Q: The target is a zinc finger DksA/TraR C4-type domain-containing protein from Salinisphaera.

Target sequence: MSNAAPSRESLEARLDELEAEARAYLDESRDADTAVELDQTRQGRLSRMDAMQAQAMSRAARNRANQTLQRVAATRKRLDSADFGYCLDCDEPIAPARLAHDPTTLRCLDCAAARE

Starting nanobody, numbered sequentially along its chain: QLQLQESGPGLVKPSETLSLTCTVSGGSVDDHNYLWSWIRQPPGKGLEWIGHILYFVETDYNPSLKNRVTISVDTSKNQFSLKLSSVTAADTAVYYCARSRSRRRREFSRGQGTLVTVSS

Folding the sequences together gives this model.
């Protein structure tokens, strides 16, 4: 994996990949959090709890995908900013490999680790 | 000609929630290049950072206040807000809303501040 500073073109391509993955997940899971209502009057209490937990997990996963789309959109606008690529906490440059992997990252490895 | 104006009750009872709103003009709260922050200055003390929001990217809070703070944005009104729950007399302070570039040492601007007193 290269340690050279990522080009704008490679950052945009990576953002395109992240966006496509999130959109594909949302398309694939379109009906998961709107799944057929279980017949709660006819099923056992345990079966209803399992179905409700699965729906809650699907809703959470879809929310994360939507958040990814929003972070990608914001990052595309930030690419032109002199502020892009610097850690929000320590103001040091973020390692090129971190930016290449996830252009939406806001913190260097040390500052991210300090947050747990 | 950015303008930041704090508004909200100046007196809050202990254990209740402090709620303030910052109205922004000459800028937009959904601008992804800026951090929108709340800070405060207790009487006789220095400035204390409460938290910030980078619209749709991050909300971050002072660890000492984290469990009691919520910062939110209303883009339709071009406002961002602070809620601080379970207040005590120690939360008495002048509260400021502020904007800075995402590199936090750059282009800091703040409102005039509003005094919030926590008292029975």

A: All structures and outcomes here come from computational prediction, and none is measured in an experiment.

Q: What happens when the nanobody takes N33S, D60G and R104F together?

A: The modelled interface deteriorates sharply. Originally, N33 in CDR1 hydrogen-bonds to target S81, D60 in CDR2 forms salt bridges with target R107 and R115, and R104 in CDR3 grazes target L88 and D89. The mutant cannot be placed reliably. Losing the salt bridges is a plausible cause, though the mutations are not separated. The starting design remains the current lead.

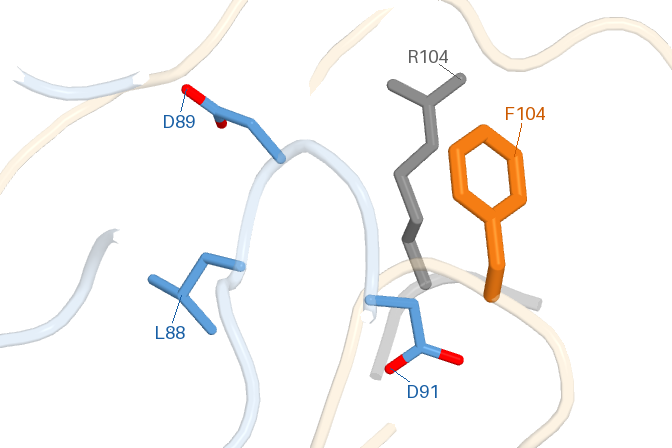
R104F near target L88, D89 and D91, with the old side chain gray, the new one orange and target residues blue. The close-ups each come from a single predicted structure, whose polar contacts are dashed; some don't hold up in repeat predictions, and the text doesn't count them.

Q: How about F56L with R104G?

A: The modelled interface improves, making this mutant the current lead. F56 in CDR2 rests against target Q70, which the smaller leucine only brushes. G104 trades faint contact with target L88 and D89 for faint contact with D91, and binder R101 loses its hydrogen bond to target S81. These contacts do not explain the gain.

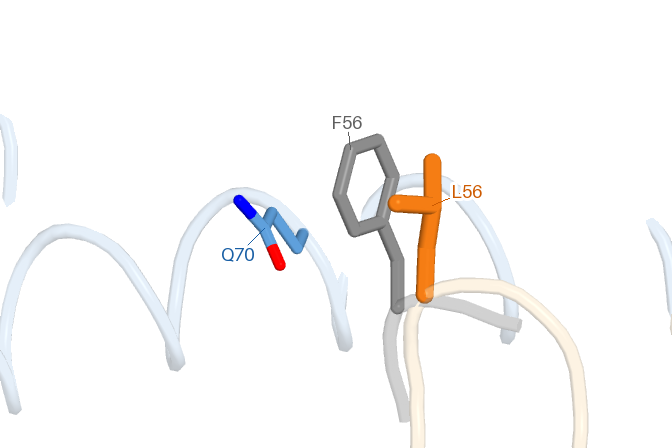
F56L beside target Q70.

Q: Building on that, what do L56Y, R101H and R103K do?

A: They make the modelled interface deteriorate badly, leaving no dependable pose. Besides enlarging residue 56 near target Q70, they replace two CDR3 arginines: R101 pairs with target D83, while R103 lies against target D83 and Y86 and pairs with D91. Histidine is shorter and mostly neutral, and lysine lacks arginine's flat, branched tip, so either may suit this acidic patch less well.

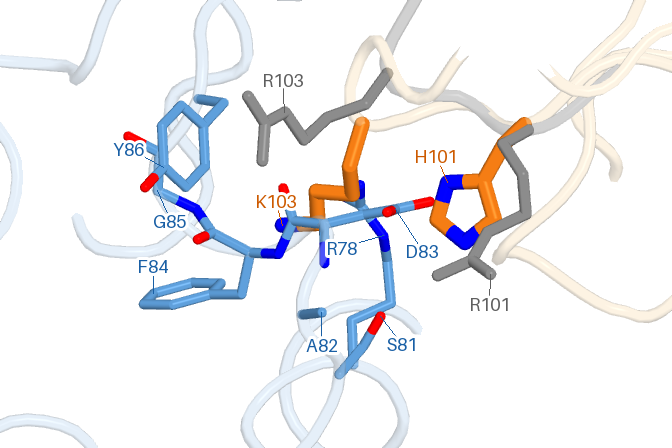
R103K and R101H laid onto the earlier pose, near target S81, D83 and Y86.

Q: And N33L, S102A and R103N?

A: The modelled interface deteriorates. L33 still touches target S81 but gives up the hydrogen bond. S102 in CDR3 hydrogen-bonds to target R78 and D83, whereas alanine merely skims target L88. N103 also just skims L88, without arginine's packing or its salt bridge to target D91. The loss of several polar links probably accounts for the decline.

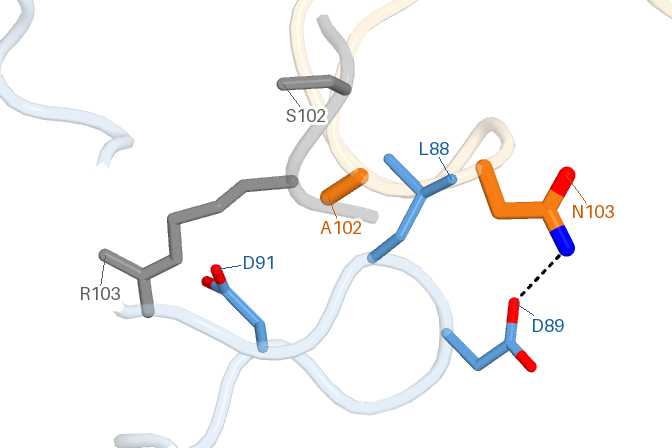
R103N and S102A near target L88, D89 and D91, with the old binder laid onto the new pose.

Q: What comes of H32Q, V57T and S102Q?

A: A large deterioration of the modelled interface, with no trustworthy placement. In the current lead, H32 in CDR1 sits against target A74 and R78, V57 in CDR2 meets target L106, and S102 bonds to target R78 and D83. Threonine adds polarity beside a leucine, and glutamine at 102 moves the polar group outward, but the responsible mutation is unclear.

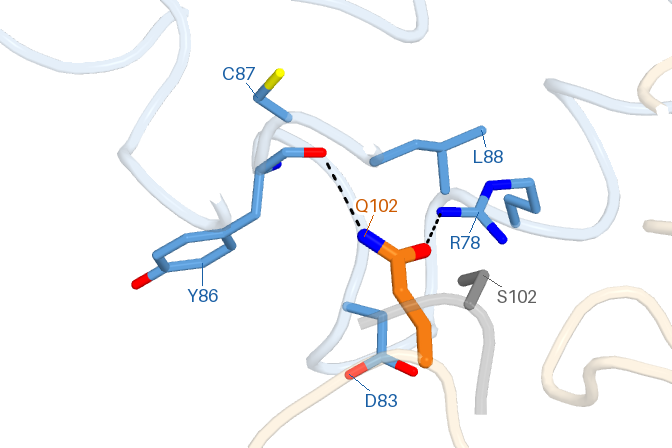
S102Q among target R78, D83, Y86 and L88.

Q: What does S102M do alone?

A: The modelled interface improves, and the mutation joins the current lead. Methionine replaces serine's side-chain hydrogen bonds with packing against target R78 and D83, keeping the backbone bond to D83. Its flexible, nonpolar chain may fill this space better.

Neighbours adjust too. Binder L54 takes over from V57 against target L106, and binder R101 regains its bond to target S81, while binder H32 and N33 lose their hydrogen bonds.

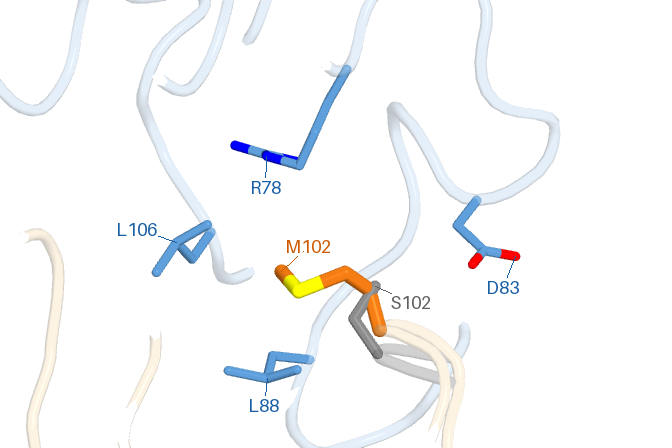
S102M with target R78, D83, L88 and L106.

Q: How does L56W with R103L fare?

A: The modelled interface deteriorates severely, and the pose becomes uncertain. L56 now sits against target Q70, where tryptophan may be too bulky. Leucine at 103 cannot reproduce arginine's salt bridge to target D91, and has less reach for packing against target D83 and Y86. Either mutation could be responsible.

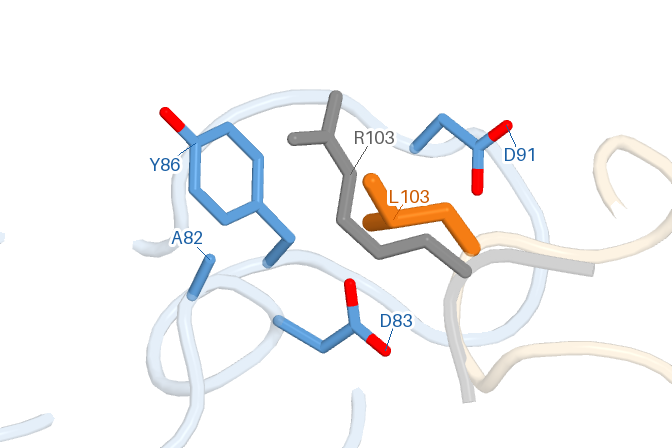
R103L near target D83, Y86 and D91.

Q: What about E58R, R103I and R105T?

A: The modelled interface deteriorates greatly, with no credible pose. E58 in CDR2 lies against target L106 and forms a salt bridge with target R107, so arginine there would turn attraction into repulsion. Isoleucine at 103 removes a charged partner of target D91. R105 in CDR3 has no stable contact to lose, making the other two mutations likelier causes.

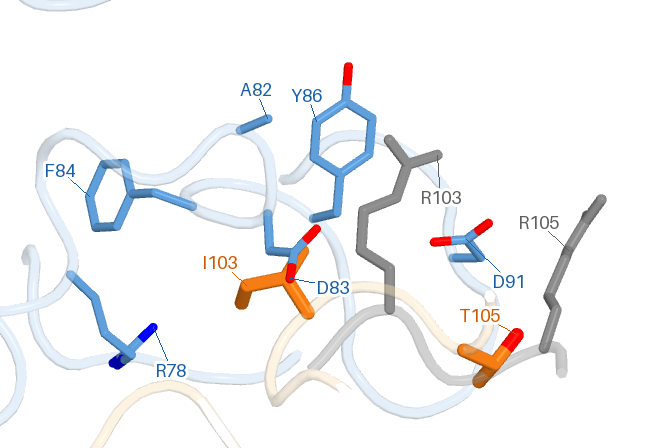
R103I and R105T laid onto the earlier pose, near target D83, Y86 and D91.

Q: And L56Q by itself?

A: The modelled interface deteriorates steeply. Leucine nestles against target Q70, but glutamine holds no lasting contact. Elsewhere, binder E58 loses its salt bridge to target R107, binder R101 its bond to target S81, and binder M102 its packing on target D83. New contacts from binder H32, N33 and L35 do not compensate. A nonpolar residue at 56 seems to help seat the wider interface.

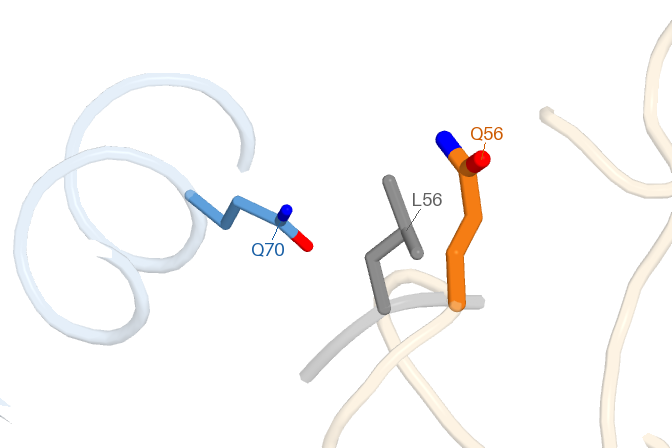
L56Q beside target Q70.

Q: What follows from E58M, R101H and M102D?

A: The modelled interface deteriorates heavily, and the nanobody has no reliable position. The mutations remove the charged side chains that pair with target R107 and D83. They also put aspartate where methionine lies against D83, which would bring two negative charges together. All three could contribute.

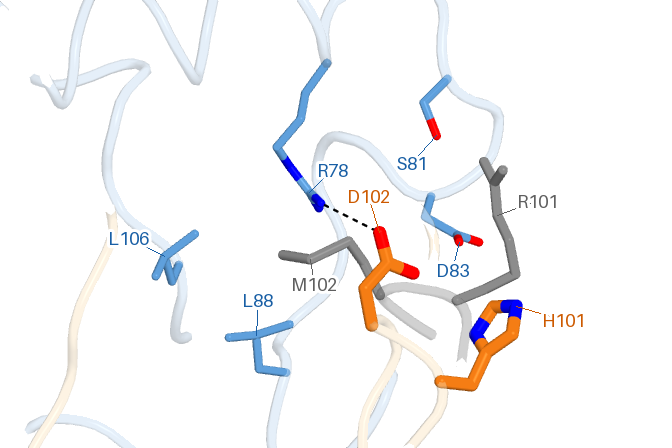
M102D and R101H near target R78, S81 and D83.

Q: How do L54F and R101L work out together?

A: The result is a major deterioration of the modelled interface, without a dependable pose. L54 in CDR2 touches target L106, where phenylalanine needs more room. Leucine at 101 can supply neither arginine's hydrogen bond to target S81 nor its salt bridge to target D83. This pair alone cannot distinguish the two effects.

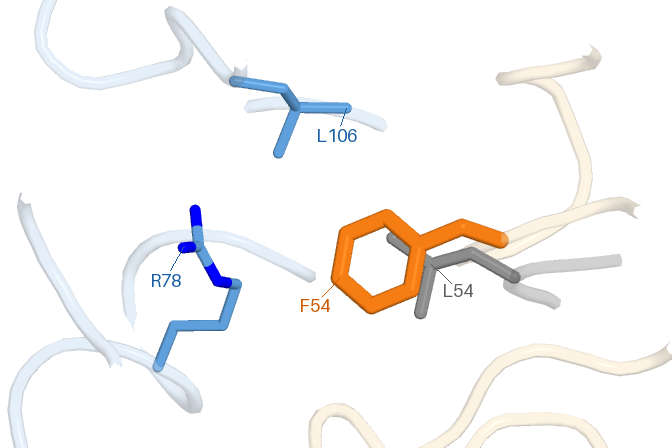
L54F near target R78 and L106.

Q: What about L35I, D60W and R103N?

A: The modelled interface deteriorates drastically, and no placement is convincing. L35 in CDR1 only grazes target L88, so the other positions have more to lose. Tryptophan at 60 removes a like-charge encounter with target D89, but also the salt bridges to target R107 and R115. Asparagine at 103 has no charge to offer target D91.

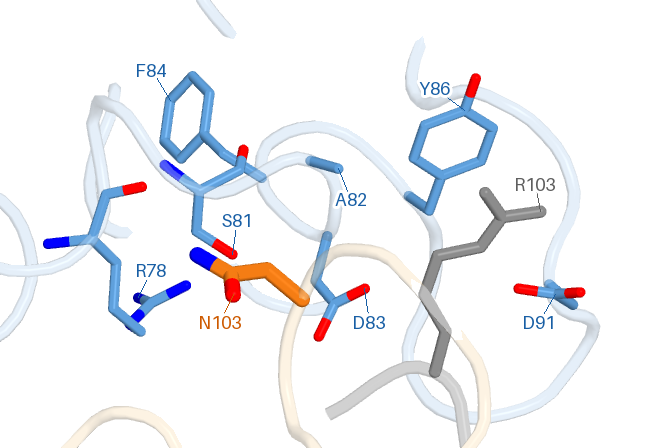
R103N laid onto the earlier pose, near target D83, Y86 and D91.

Q: What does L54F do without other mutations?

A: The modelled interface deteriorates sharply. The ring keeps leucine's contact with target L106 and adds target L88, while binder H32, N33 and Y55 also gain contacts. However, binder L56 stops packing against target Q70, and binder E58 loses both target L106 and R107. The larger side chain appears to displace CDR2 from more valuable interactions.

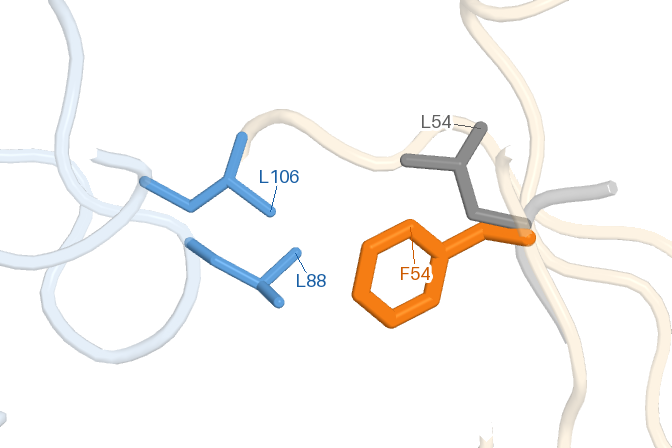
L54F with target L88 and L106.

Q: And R105Y?

A: The modelled interface deteriorates by a wide margin. Arginine has no persistent partner here, whereas tyrosine lies against target L88 and hydrogen-bonds to target D89, and binder L35 also settles onto L88. These added contacts do not explain the outcome. Losing a positive charge near an acidic target loop is one possibility.

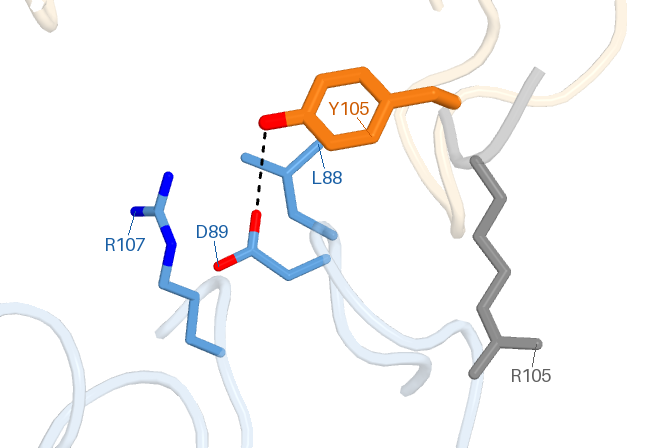
R105Y near target L88, D89 and R107, with the old binder laid onto the new pose.

Q: What is the effect of R101I alone?

A: The modelled interface deteriorates greatly. Arginine hydrogen-bonds to target S81 and both packs and pairs with target D83, while isoleucine hardly reaches D83. Binder M102 also loses its packing there, although binder L35 gains contact with target L88. This isolates position 101 and suggests that arginine's length and charge matter.

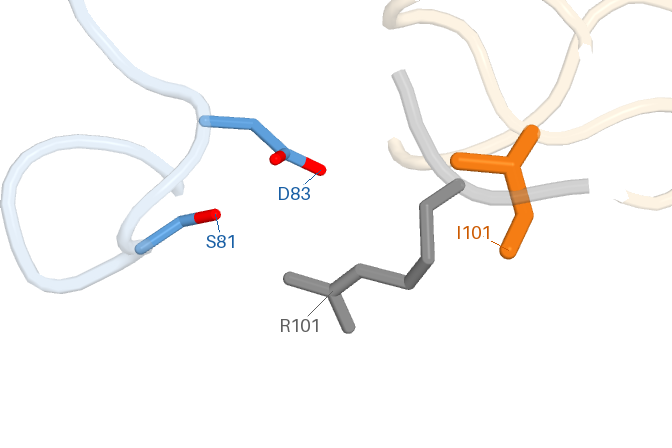
R101I beside target S81 and D83.

Q: How do H32Q, G104R and R105K turn out?

A: The modelled interface improves, and all three enter the current lead. Q32 keeps histidine's packing against target A74 and recovers a backbone hydrogen bond to target R78. Neither G104 nor R105 has a steady contact beforehand; now the restored R104 brushes target L88, and K105 forms a salt bridge with target D91. The new polar links plausibly help, but no single mutation can take the credit.

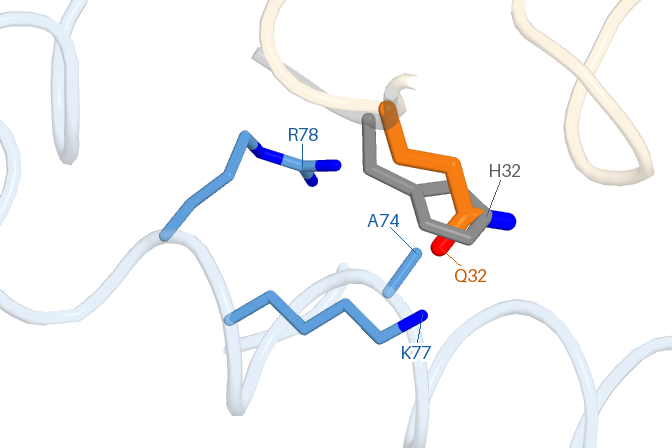
H32Q with target A74, K77 and R78.

Q: What happens with N33D, L56H and R103K?

A: The modelled interface deteriorates severely, with no reliable pose, so the current lead stands. N33 lightly touches target K77, R78, S81 and D83, and aspartate would add a negative charge to that mixed patch. Histidine makes the contact with target Q70 more polar. Lysine keeps the charge at 103 but may not match arginine's fit against target D83, Y86 and D91. Their separate effects are unresolved.

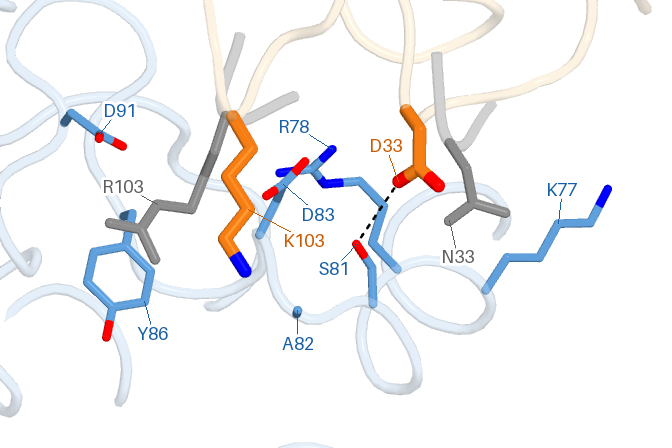
R103K and N33D near target K77, S81, D83, Y86 and D91.

Q: Which design is best overall?

A: It is the one carrying H32Q, F56L, S102M and R105K, with position 104 back to its original arginine. Its interface is predicted with confidence and is greatly improved over the start.

Final sequence: QLQLQESGPGLVKPSETLSLTCTVSGGSVDDQNYLWSWIRQPPGKGLEWIGHILYLVETDYNPSLKNRVTISVDTSKNQFSLKLSSVTAADTAVYYCARSRMRRKREFSRGQGTLVTVSS

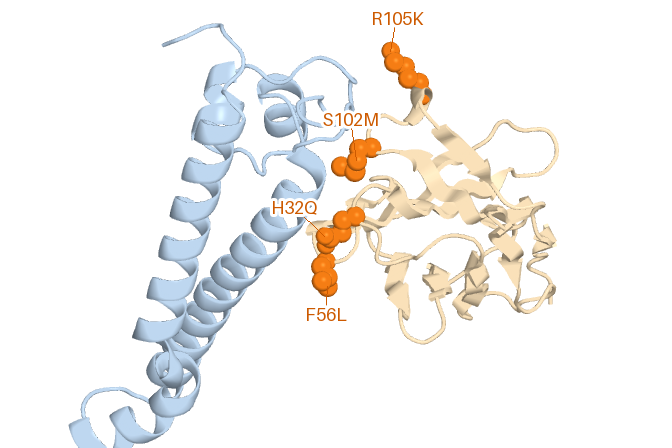
The whole final complex, with the target pale blue, the binder pale orange and side chains that differ from the start as orange spheres.

Q: What does this target want from a binder?

A: The predictions favor a positively charged CDR3 facing the target's acidic loop: binder R101 and R106 pair with target D83, and binder R103 and K105 with target D91. Arginine at 101 has direct support from a single mutation. Every replacement of R103 also fares worse, though always alongside other mutations. Between them, methionine is preferred over serine at 102, packing against target R78 and D83.

In CDR2, the predictions favor acidic E58 and D60 opposite target R107, with D60 also reaching target R115, and leucine at binder positions 54 and 56. In CDR1, Q32 meets the target helix at A74 and R78, and L35 rests on target L88.

They argue against phenylalanine at binder position 54, glutamine at 56, tyrosine at 105, and removing or reversing the paired charges. Extra packing tends to be a poor trade in these models when it costs an existing salt bridge.